# Editing a nanobody against a START-like protein

The target is a START-like domain-containing protein from Flavobacteriales: MIVMVKFELEYPVKSSVKVLYDSLIDSSKLTEWFCDEITLYDNGKKMEFFWEGSGQLASIVGKKDKQFIRFQWDDDEDDTYFEMRIQIDEITNDVALLITDFAEEDEVEESKMLWDNQIRDLFITLGA

The starting nanobody is: EVQLVESGGGLVQAGGSLRLSCVASGIIGYKASFAWYRQPPGNERDWVATINPLGKNYADSVKGRFTVSRDNAKNTLYLQMNSLEPEDTATYYCWDYKNQIWGQGTLVTVSS

Backbone model:
Amino acid sequence: MIVMVKFELEYPVKSSVKVLYDSLIDSSKLTEWFCDEITLYDNGKKMEFFWEGSGQLASIVGKKDKQFIRFQWDDDEDDTYFEMRIQIDEITNDVALLITDFAEEDEVEESKMLWDNQIRDLFITLGA
Amino acid sequence: EVQLVESGGGLVQAGGSLRLSCVASGIIGYKASFAWYRQPPGNERDWVATINPLGKNYADSVKGRFTVSRDNAKNTLYLQMNSLEPEDTATYYCWDYKNQIWGQGTLVTVSS
């Protein structure tokens, strides 16, 4: 039995909430940082993300405007997901992007490094 | 020229495990996508598993038994095969989506 481990990452971001959230939910924005190409299905409730022609289908299983979006890969068991959430510090008003994901126990550190690279690309697109 | 070299194949009894490796002759970028295929004797190559930046996909026949992974520092892809069955007997190949090249293959034989 493979054990999936939940992990969270936090990234401070210099962006308005609206601009950041648009980059998380808009398929044309996601192709600037997250993947190469997206195909939409089910009236936009499903996205197939492509990397170098390799596709992986996910369902949007939750979202709330300017707060978060949550995806579940169609191949995964129902109890895992990945989530991108915007958090605003109540005192400083600093904006952060919180990532929640799952990985096999021995792959958590590599998964975190992959997220670091993806978020670096996101921050580049936000600063251009 | 990019090359892929598979290794780790051999003879194993049903119920056993085996780990295959695929070494790439170049730096694997974090957005690189790779796959494992297998060709049973006298048959066509069948897709087994794919790994891309944030996801893995598996053929139904191997879900729960096989795990694909990568070690970018070593330019190496892995296929961990557990609970092997005689129908898993095949030559296993890795595939580079970007360069569209195959490795030479490594033979896995699962005895009853």

The site spans a target strand (Trp51, Ser54, Gly55, Gln56), a helix (Leu114, Trp115, Asn117, Gln118, Asp121) and nearby loops (Trp33, Phe34, Glu52, Asp75, Glu107). Numbering is sequential along each chain, without an antibody scheme.

Every structure is computed, and every effect reflects a model's assessment of the interface rather than a measurement. Each round edits the parent, the best design so far. Edited positions always belong to the binder.

## p.Lys56Ser

Lys56 in CDR2 forms a salt bridge with target Glu107 and a backbone hydrogen bond to target Gln56. In which direction does serine push predicted binding?

Downward. No reliable pose emerges, probably because short, neutral serine cannot replace the salt bridge.

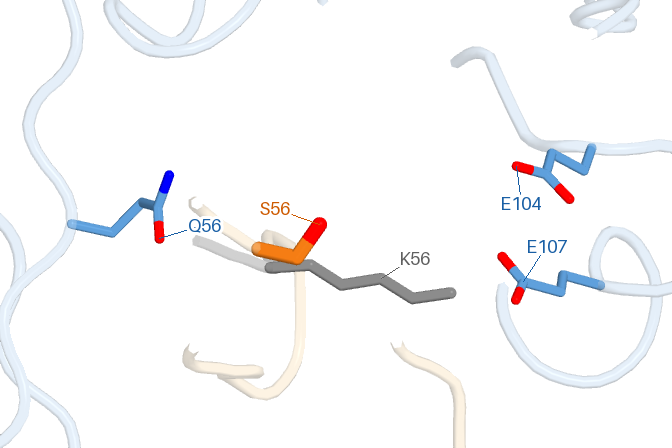
The p.Lys56Ser edit near target Gln56, Glu104 and Glu107, with the old side chain gray, the new one orange and target residues blue. These views use one predicted model apiece and draw its polar contacts as dashes; the discussion ignores those that don't recur across predictions.

## p.Pro53Arg

Pro53 in CDR2 rests against target Trp51. True or false: arginine here would outperform the parent?

False, it is predicted to underperform. The model cannot place the variant confidently; a long, charged side chain may suit this aromatic surface poorly.

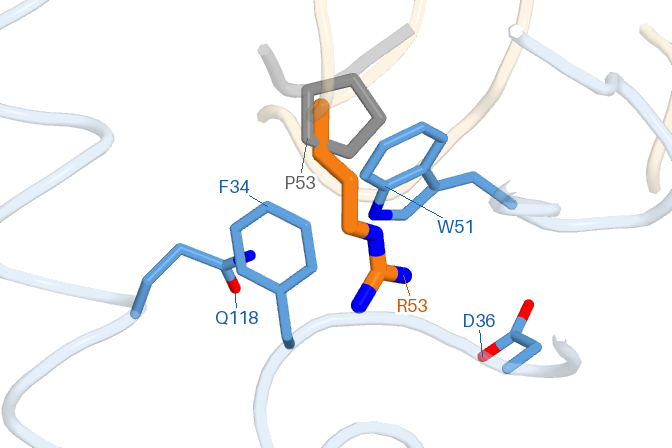
The p.Pro53Arg variant laid onto the parent's pose, near target Phe34, Asp36, Trp51 and Gln118.

## p.Lys98Tyr

Lys98 in CDR3 lies against target Glu52. How would you characterise tyrosine's impact on the bound state?

The modelled complex is destabilised, and its pose is uncertain. A large neutral ring is perhaps a poor neighbour for the carboxylate.

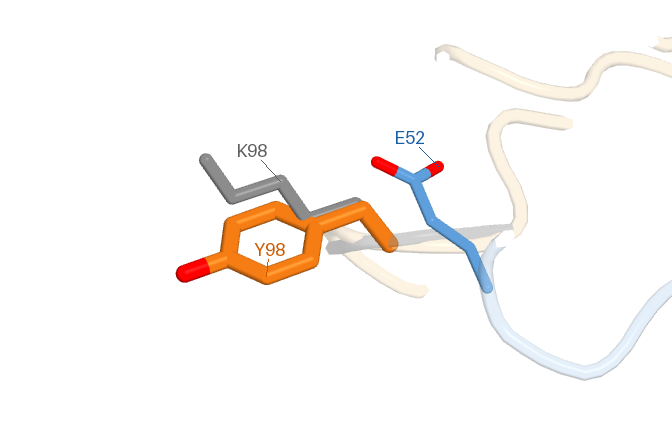
The p.Lys98Tyr edit beside target Glu52.

## p.Lys31Trp, p.Ser33Tyr, p.Lys56Tyr and p.Tyr97Arg

In CDR1, Lys31 pairs with target Asp121 and hydrogen-bonds to the target's Trp33 backbone, while Ser33 bonds to target Trp51 and Glu52. Lys56 holds its salt bridge, and Tyr97 in CDR3 touches target Ser54. Which way do these four edits move predicted binding?

Down, with no dependable pose. Added bulk and two lost salt bridges are plausible causes, but no single edit can be blamed.

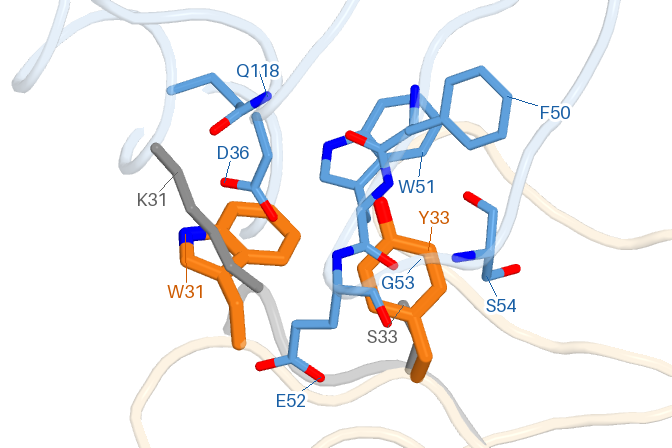
The p.Lys31Trp and p.Ser33Tyr edits laid onto the parent's pose, near target Asp36, Phe50 through Ser54, and Gln118.

## p.Ser33Met

Ser33 hydrogen-bonds to the backbone of target Trp51 and, through its own backbone, to target Glu52. True or false: methionine would beat the parent?

False, it is expected to bind less well. Its placement is uncertain, but methionine lacks a hydroxyl and is probably too long for this close approach.

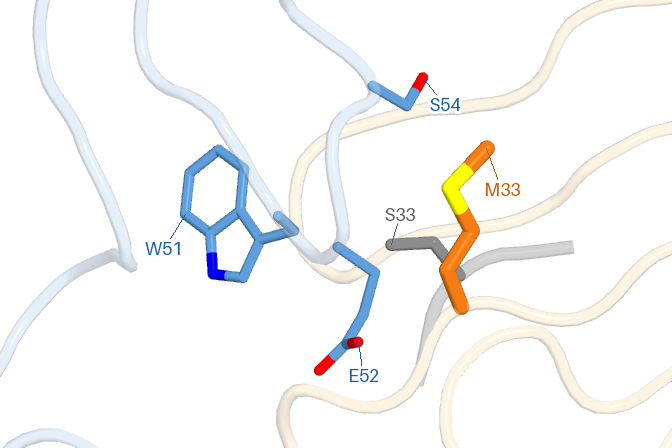
The p.Ser33Met edit near target Trp51, Glu52 and Ser54.

## p.Lys31Ile and p.Leu54His

Lys31 links to target Trp33 and Asp121, and Leu54 in CDR2 nestles against target Phe34 and Trp115. What do isoleucine and histidine do to the bound state?

The modelled complex is stabilised, and this becomes the parent. Ile31 makes no lasting contact, and binder Tyr30 loses target Gln118 and Asp121. His54, however, touches target Phe34, Trp51, Trp73, Trp115 and Gln118, hydrogen-bonding to Gln118 and, through backbone, Trp73. A polar ring plausibly suits this aromatic pocket, though the edits are not separated here.

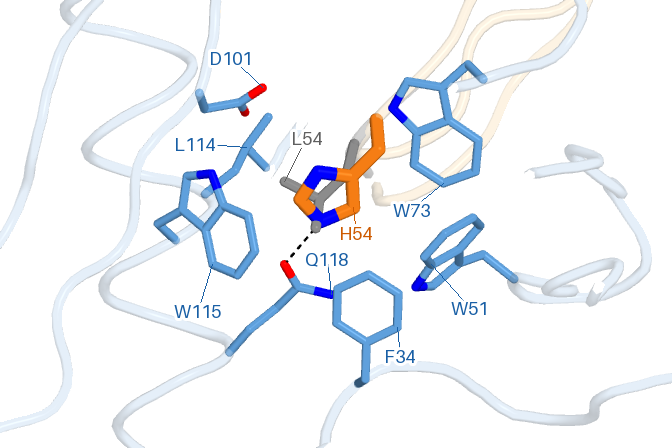
The p.Leu54His edit among target Phe34, Trp51, Trp73, Asp101, Leu114, Trp115 and Gln118.

## p.Ala32Asn

Ala32 in CDR1 only grazes target Glu52. Where does asparagine send predicted binding?

Nowhere much, so the parent stays. Asn32 also just brushes that glutamate, apparently finding no partner for its amide.

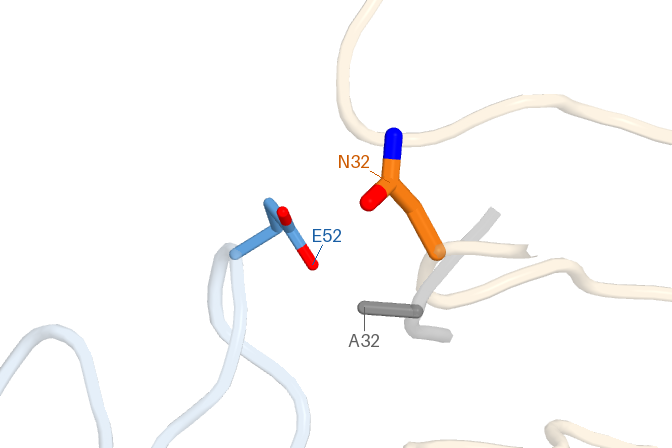
The p.Ala32Asn edit beside target Glu52.

## p.Gly55Tyr

The binder's Gly55, in CDR2, scarcely meets target Gln56. True or false: tyrosine would outperform it?

False, the prediction is roughly a tie. Tyr55 lies against target Gln56, Trp73, Asp75 and Asp76, hydrogen-bonding to both aspartates. Binder Asn52 and Asn57 lose bonds to target Ser54 and Gln56 respectively, which may cancel the gain.

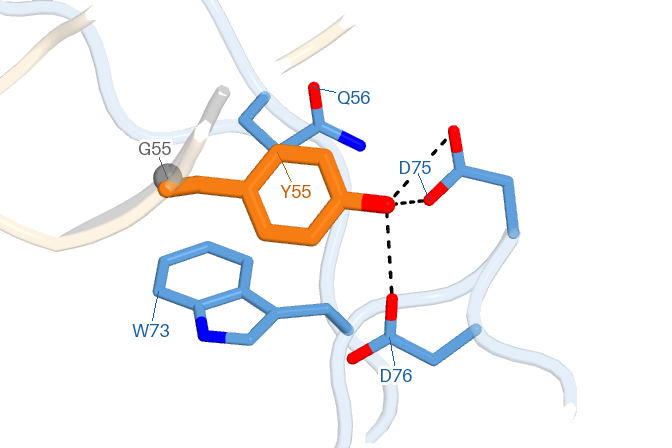
The p.Gly55Tyr edit near target Gln56, Trp73, Asp75 and Asp76.

## p.Ser33Gly, p.Asn52Phe, p.Tyr97Trp and p.Lys98Asn

Ser33 bonds to the target's Trp51 backbone, and Asn52 in CDR2 touches that tryptophan while bonding to target Ser54 and Gln56. Tyr97 contacts target Glu52 and Ser54, and Lys98 shares the glutamate. How does the bound state respond to all four edits?

It is predicted to be greatly destabilised, with no trustworthy pose. Stripping polar groups from along the strand may explain this, though the edits cannot be judged individually.

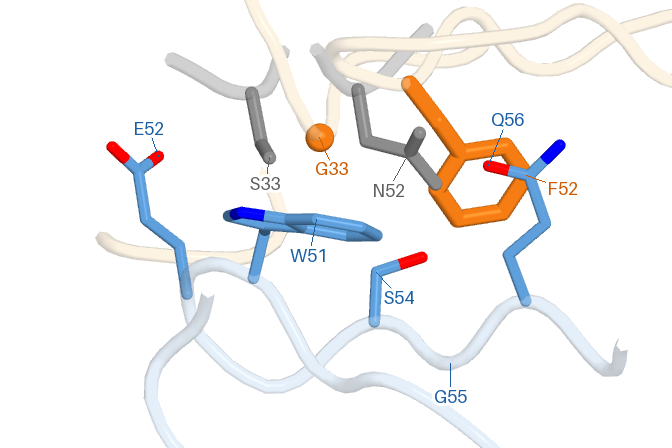
The p.Asn52Phe and p.Ser33Gly edits near target Trp51, Glu52, Ser54, Gly55 and Gln56.

## p.Asn52Met and p.Lys56Glu

Asn52 bonds to target Ser54 and Gln56, and Lys56 pairs with target Glu107. In which direction do methionine and glutamate push predicted binding?

Downward, and the pose is unresolved. Methionine cannot reproduce the amide's bonds, and glutamate would face a like charge; either could be responsible.

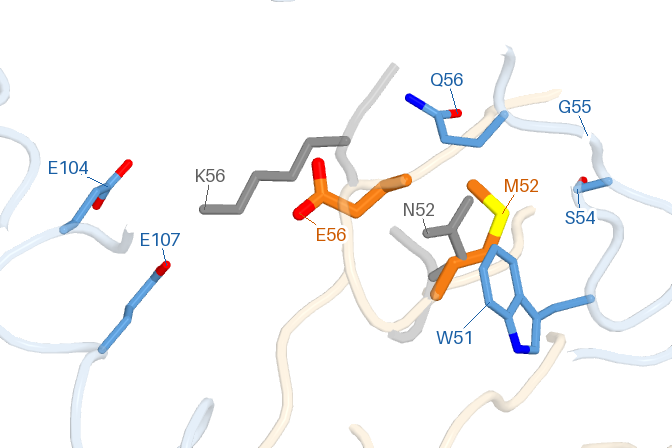
The p.Asn52Met and p.Lys56Glu edits near target Trp51, Ser54, Gly55, Gln56, Glu104 and Glu107.

## p.Tyr97Asn

Tyr97 leans on target Glu52 and Ser54. True or false: asparagine would bind better?

False, the two are predicted to be about level. Asn97 still touches target Glu52 and adds a backbone hydrogen bond to it, while binder Ser33, Asn52 and Lys98 each lose a contact. The ring appears dispensable, but the parent stands.

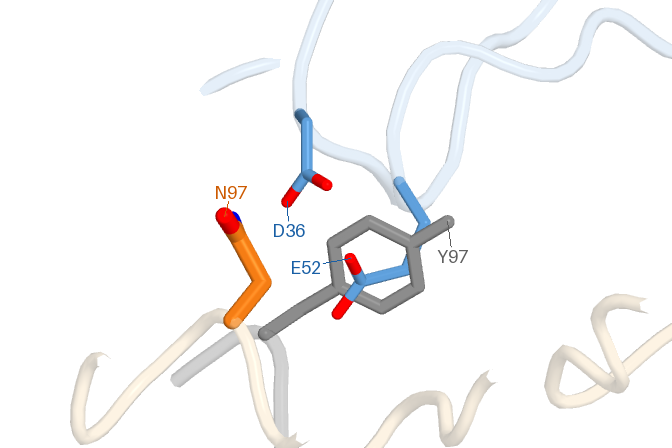
The p.Tyr97Asn edit near target Asp36 and Glu52, with the old binder laid onto the new pose.

## p.Lys98His

Lys98 sits against target Glu52. How would you describe histidine's effect on the bound state?

The modelled stability is essentially unaltered. His98 touches and hydrogen-bonds to that glutamate, while binder Tyr30 loses target Leu114 and framework Asn72 loses its bond to target Glu110. Histidine, smaller than tyrosine, seems an adequate substitute for lysine.

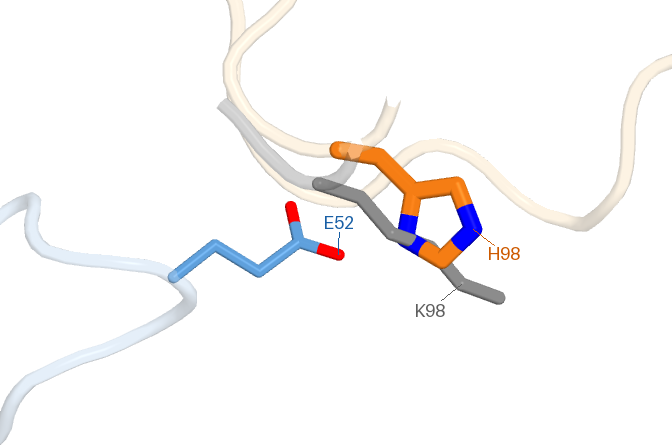
The p.Lys98His edit beside target Glu52.

## p.Gly55Ser

Binder Gly55 has only a glancing contact with target Gln56. Which way does serine move predicted binding?

It stays about where it is. Ser55 bonds to target Gln56 and touches target Trp73, while target Trp51 trades binder His54 for Ala32. As with tyrosine, contacts seem to be rearranged without net benefit.

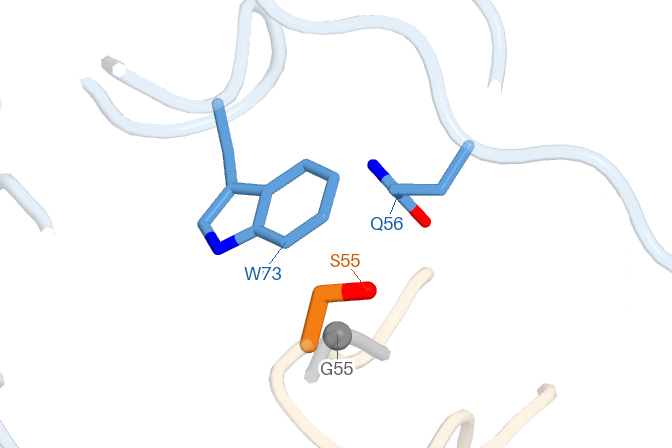
The p.Gly55Ser edit near target Gln56 and Trp73.

## p.Asn57Lys

Asn57 in CDR2 hydrogen-bonds to target Gln56 and the target's Gly55 backbone. True or false: lysine would outperform the parent?

True, it is predicted to, and it is carried forward. Lys57 keeps the bond to target Gly55 and lies along target Gln56, while binder Ala32 gains a backbone bond to target Glu52. Positive charge may suit this acidic target, although no new salt bridge appears.

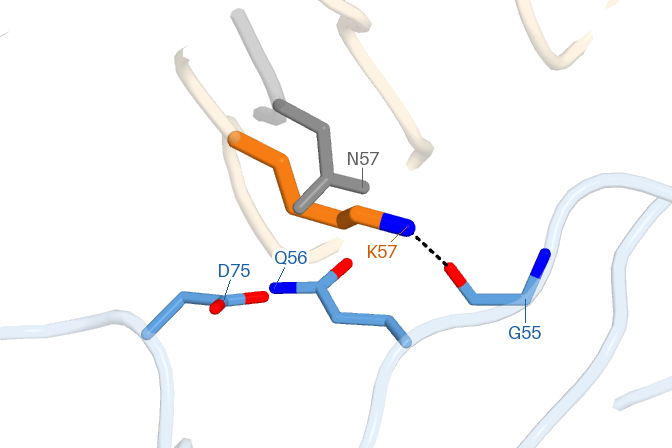
The p.Asn57Lys edit near target Gly55, Gln56 and Asp75.

## p.Ile31Lys

Ile31 hardly reaches target Glu52. What does restoring lysine do to the bound state?

The modelled complex is stabilised, giving a new parent. Lys31 now rests on target Trp51 without its original salt bridge. Binder Tyr30 regains target Gln118 and Asp121, and Tyr97 reaches target Gly53, though Ala32 and His54 each lose a backbone bond. This suggests that histidine, rather than isoleucine, drove the earlier paired gain.

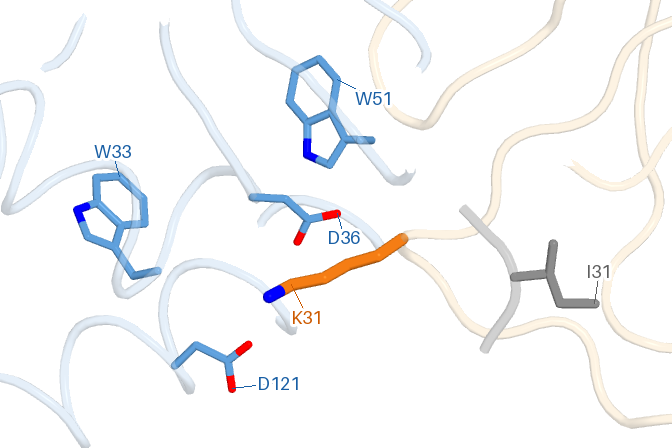
The p.Ile31Lys edit near target Trp33, Asp36, Trp51 and Asp121, with the old binder laid onto the new pose.

## p.Lys31Asp, p.Ala32Gln, p.His54Lys and p.Tyr97Gln

Lys31 touches target Trp51, Ala32 skims target Glu52, His54 fills the aromatic pocket, and Tyr97 spans target Glu52 through Ser54. Where do these four edits take predicted binding?

Downward. Asp31 comes close to target Asp36, and Lys54 keeps the bond to target Gln118 but loses target Trp115. Gln32 and Gln97 touch only target Glu52. Repulsion and thinner packing probably contribute, in unknown shares.

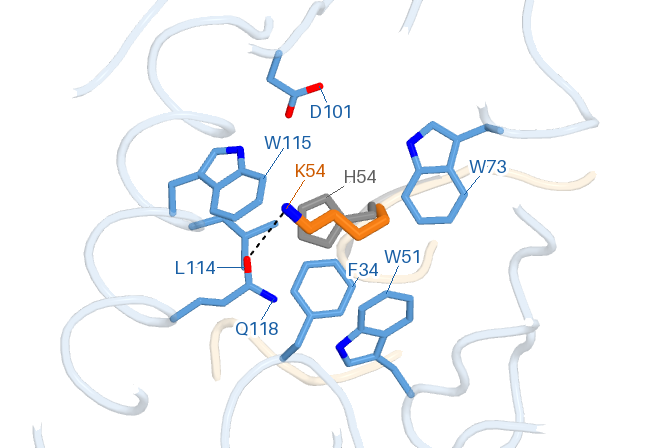
The p.His54Lys edit among target Phe34, Trp51, Trp73, Asp101, Leu114, Trp115 and Gln118.

## p.Pro53Tyr

Pro53 now touches target Trp51 and Leu114. True or false: tyrosine would improve on it?

False, it is predicted to bind far more weakly. Tyr53 keeps both contacts, adds target Gln118 and bonds to the target's Leu114 backbone. The contacts alone do not explain so large a fall, but the ring may crowd its neighbours: binder Tyr30 loses target Gln118, and His54 loses target Leu114.

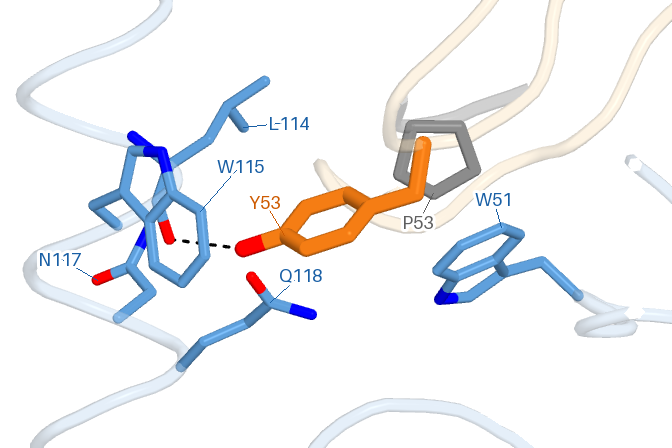
The p.Pro53Tyr edit near target Trp51, Leu114, Trp115, Asn117 and Gln118.

## p.Ser33Thr

Ser33 hydrogen-bonds to target Trp51 and Glu52. How does threonine affect the bound state?

It is predicted to change little, so the parent remains. Thr33 keeps both bonds and touches target Ser54, while binder Lys57 slips off target Gln56. Retaining a small side chain with a hydroxyl probably explains the tolerance.

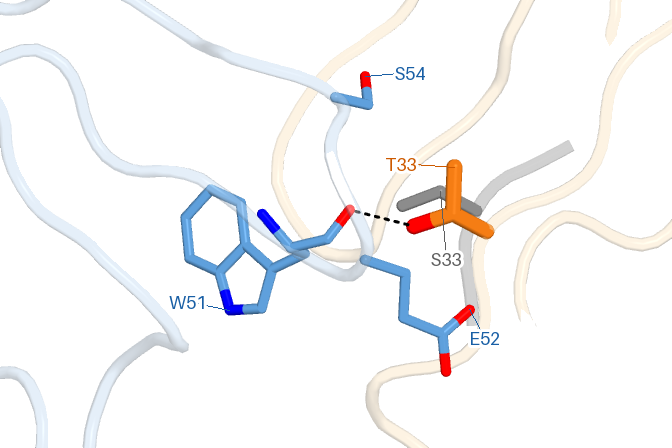
The p.Ser33Thr edit near target Trp51, Glu52 and Ser54.

## p.Gly29Asp, p.Ser33Thr, p.Pro53Ile and p.Lys57Asn

Gly29 in CDR1 has no persistent contact, and Ser33 bonds to target Trp51 and Glu52. Pro53 touches target Trp51 and Leu114, and Lys57 meets target Gly55 and Gln56. In which direction does this combination push predicted binding?

Upward, and all four edits are kept. Asp29 stays clear of the target, Thr33 adds packing on target Glu52 and Ser54, Ile53 also reaches target Gln118, and Asn57 bonds to target Gln56. Binder Tyr30 gains bonds to the backbone of target Asn117 and Gln118, though it and His54 lose target Leu114. A better fit against the helix is plausible, but no single edit can take credit.

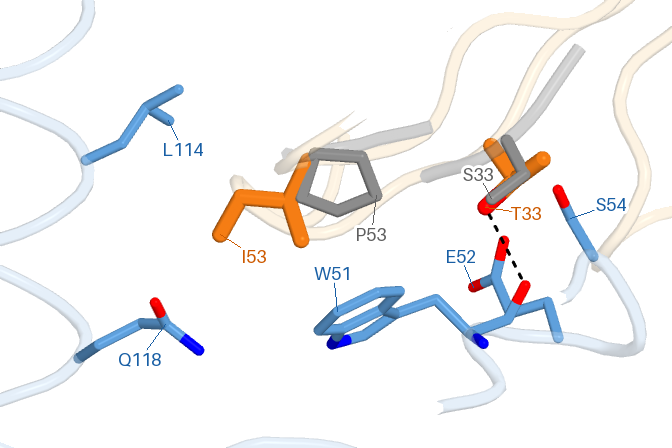
The p.Ser33Thr and p.Pro53Ile edits near target Trp51, Glu52, Ser54, Leu114 and Gln118.

## What this target wants

That last design is the best overall: EVQLVESGGGLVQAGGSLRLSCVASGIIDYKATFAWYRQPPGNERDWVATINIHGKNYADSVKGRFTVSRDNAKNTLYLQMNSLEPEDTATYYCWDYKNQIWGQGTLVTVSS

It differs from the start by p.Gly29Asp, p.Ser33Thr, p.Pro53Ile and p.Leu54His. Its modelled interface is confident, and its predicted binding is far better.

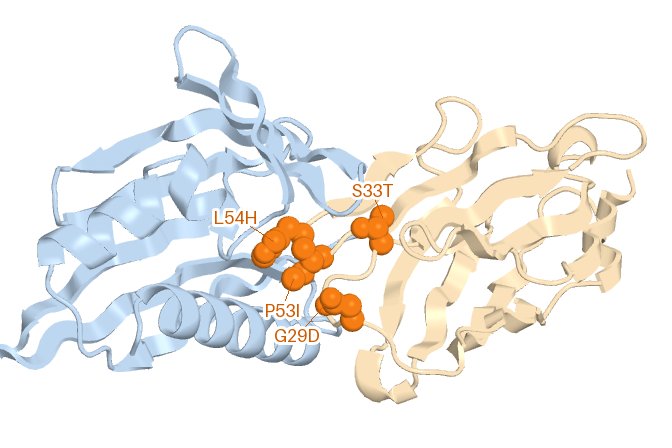
The final complex, with the target pale blue, the binder pale orange and side chains differing from the start as orange spheres.

The predictions favor a binder that surrounds target Trp51 and reaches the neighbouring helix. CDR2 supplies His54 for the aromatic pocket and target Gln118, a compact nonpolar residue at 53, Asn52 for bonds to the strand, and Lys56 opposite target Glu107. CDR1 supplies Tyr30 against the helix, lysine at 31, and serine or threonine at 33.

Binder positions 32, 55 and 97 tolerate the single edits tried, 57 accommodates asparagine or lysine, and 98 accepts lysine or histidine. The predictions disfavor arginine or tyrosine at 53, methionine at 33, tyrosine at 98 and loss of Lys56. Acids at 31 or 56 also look unwise, though that evidence comes only from combined edits.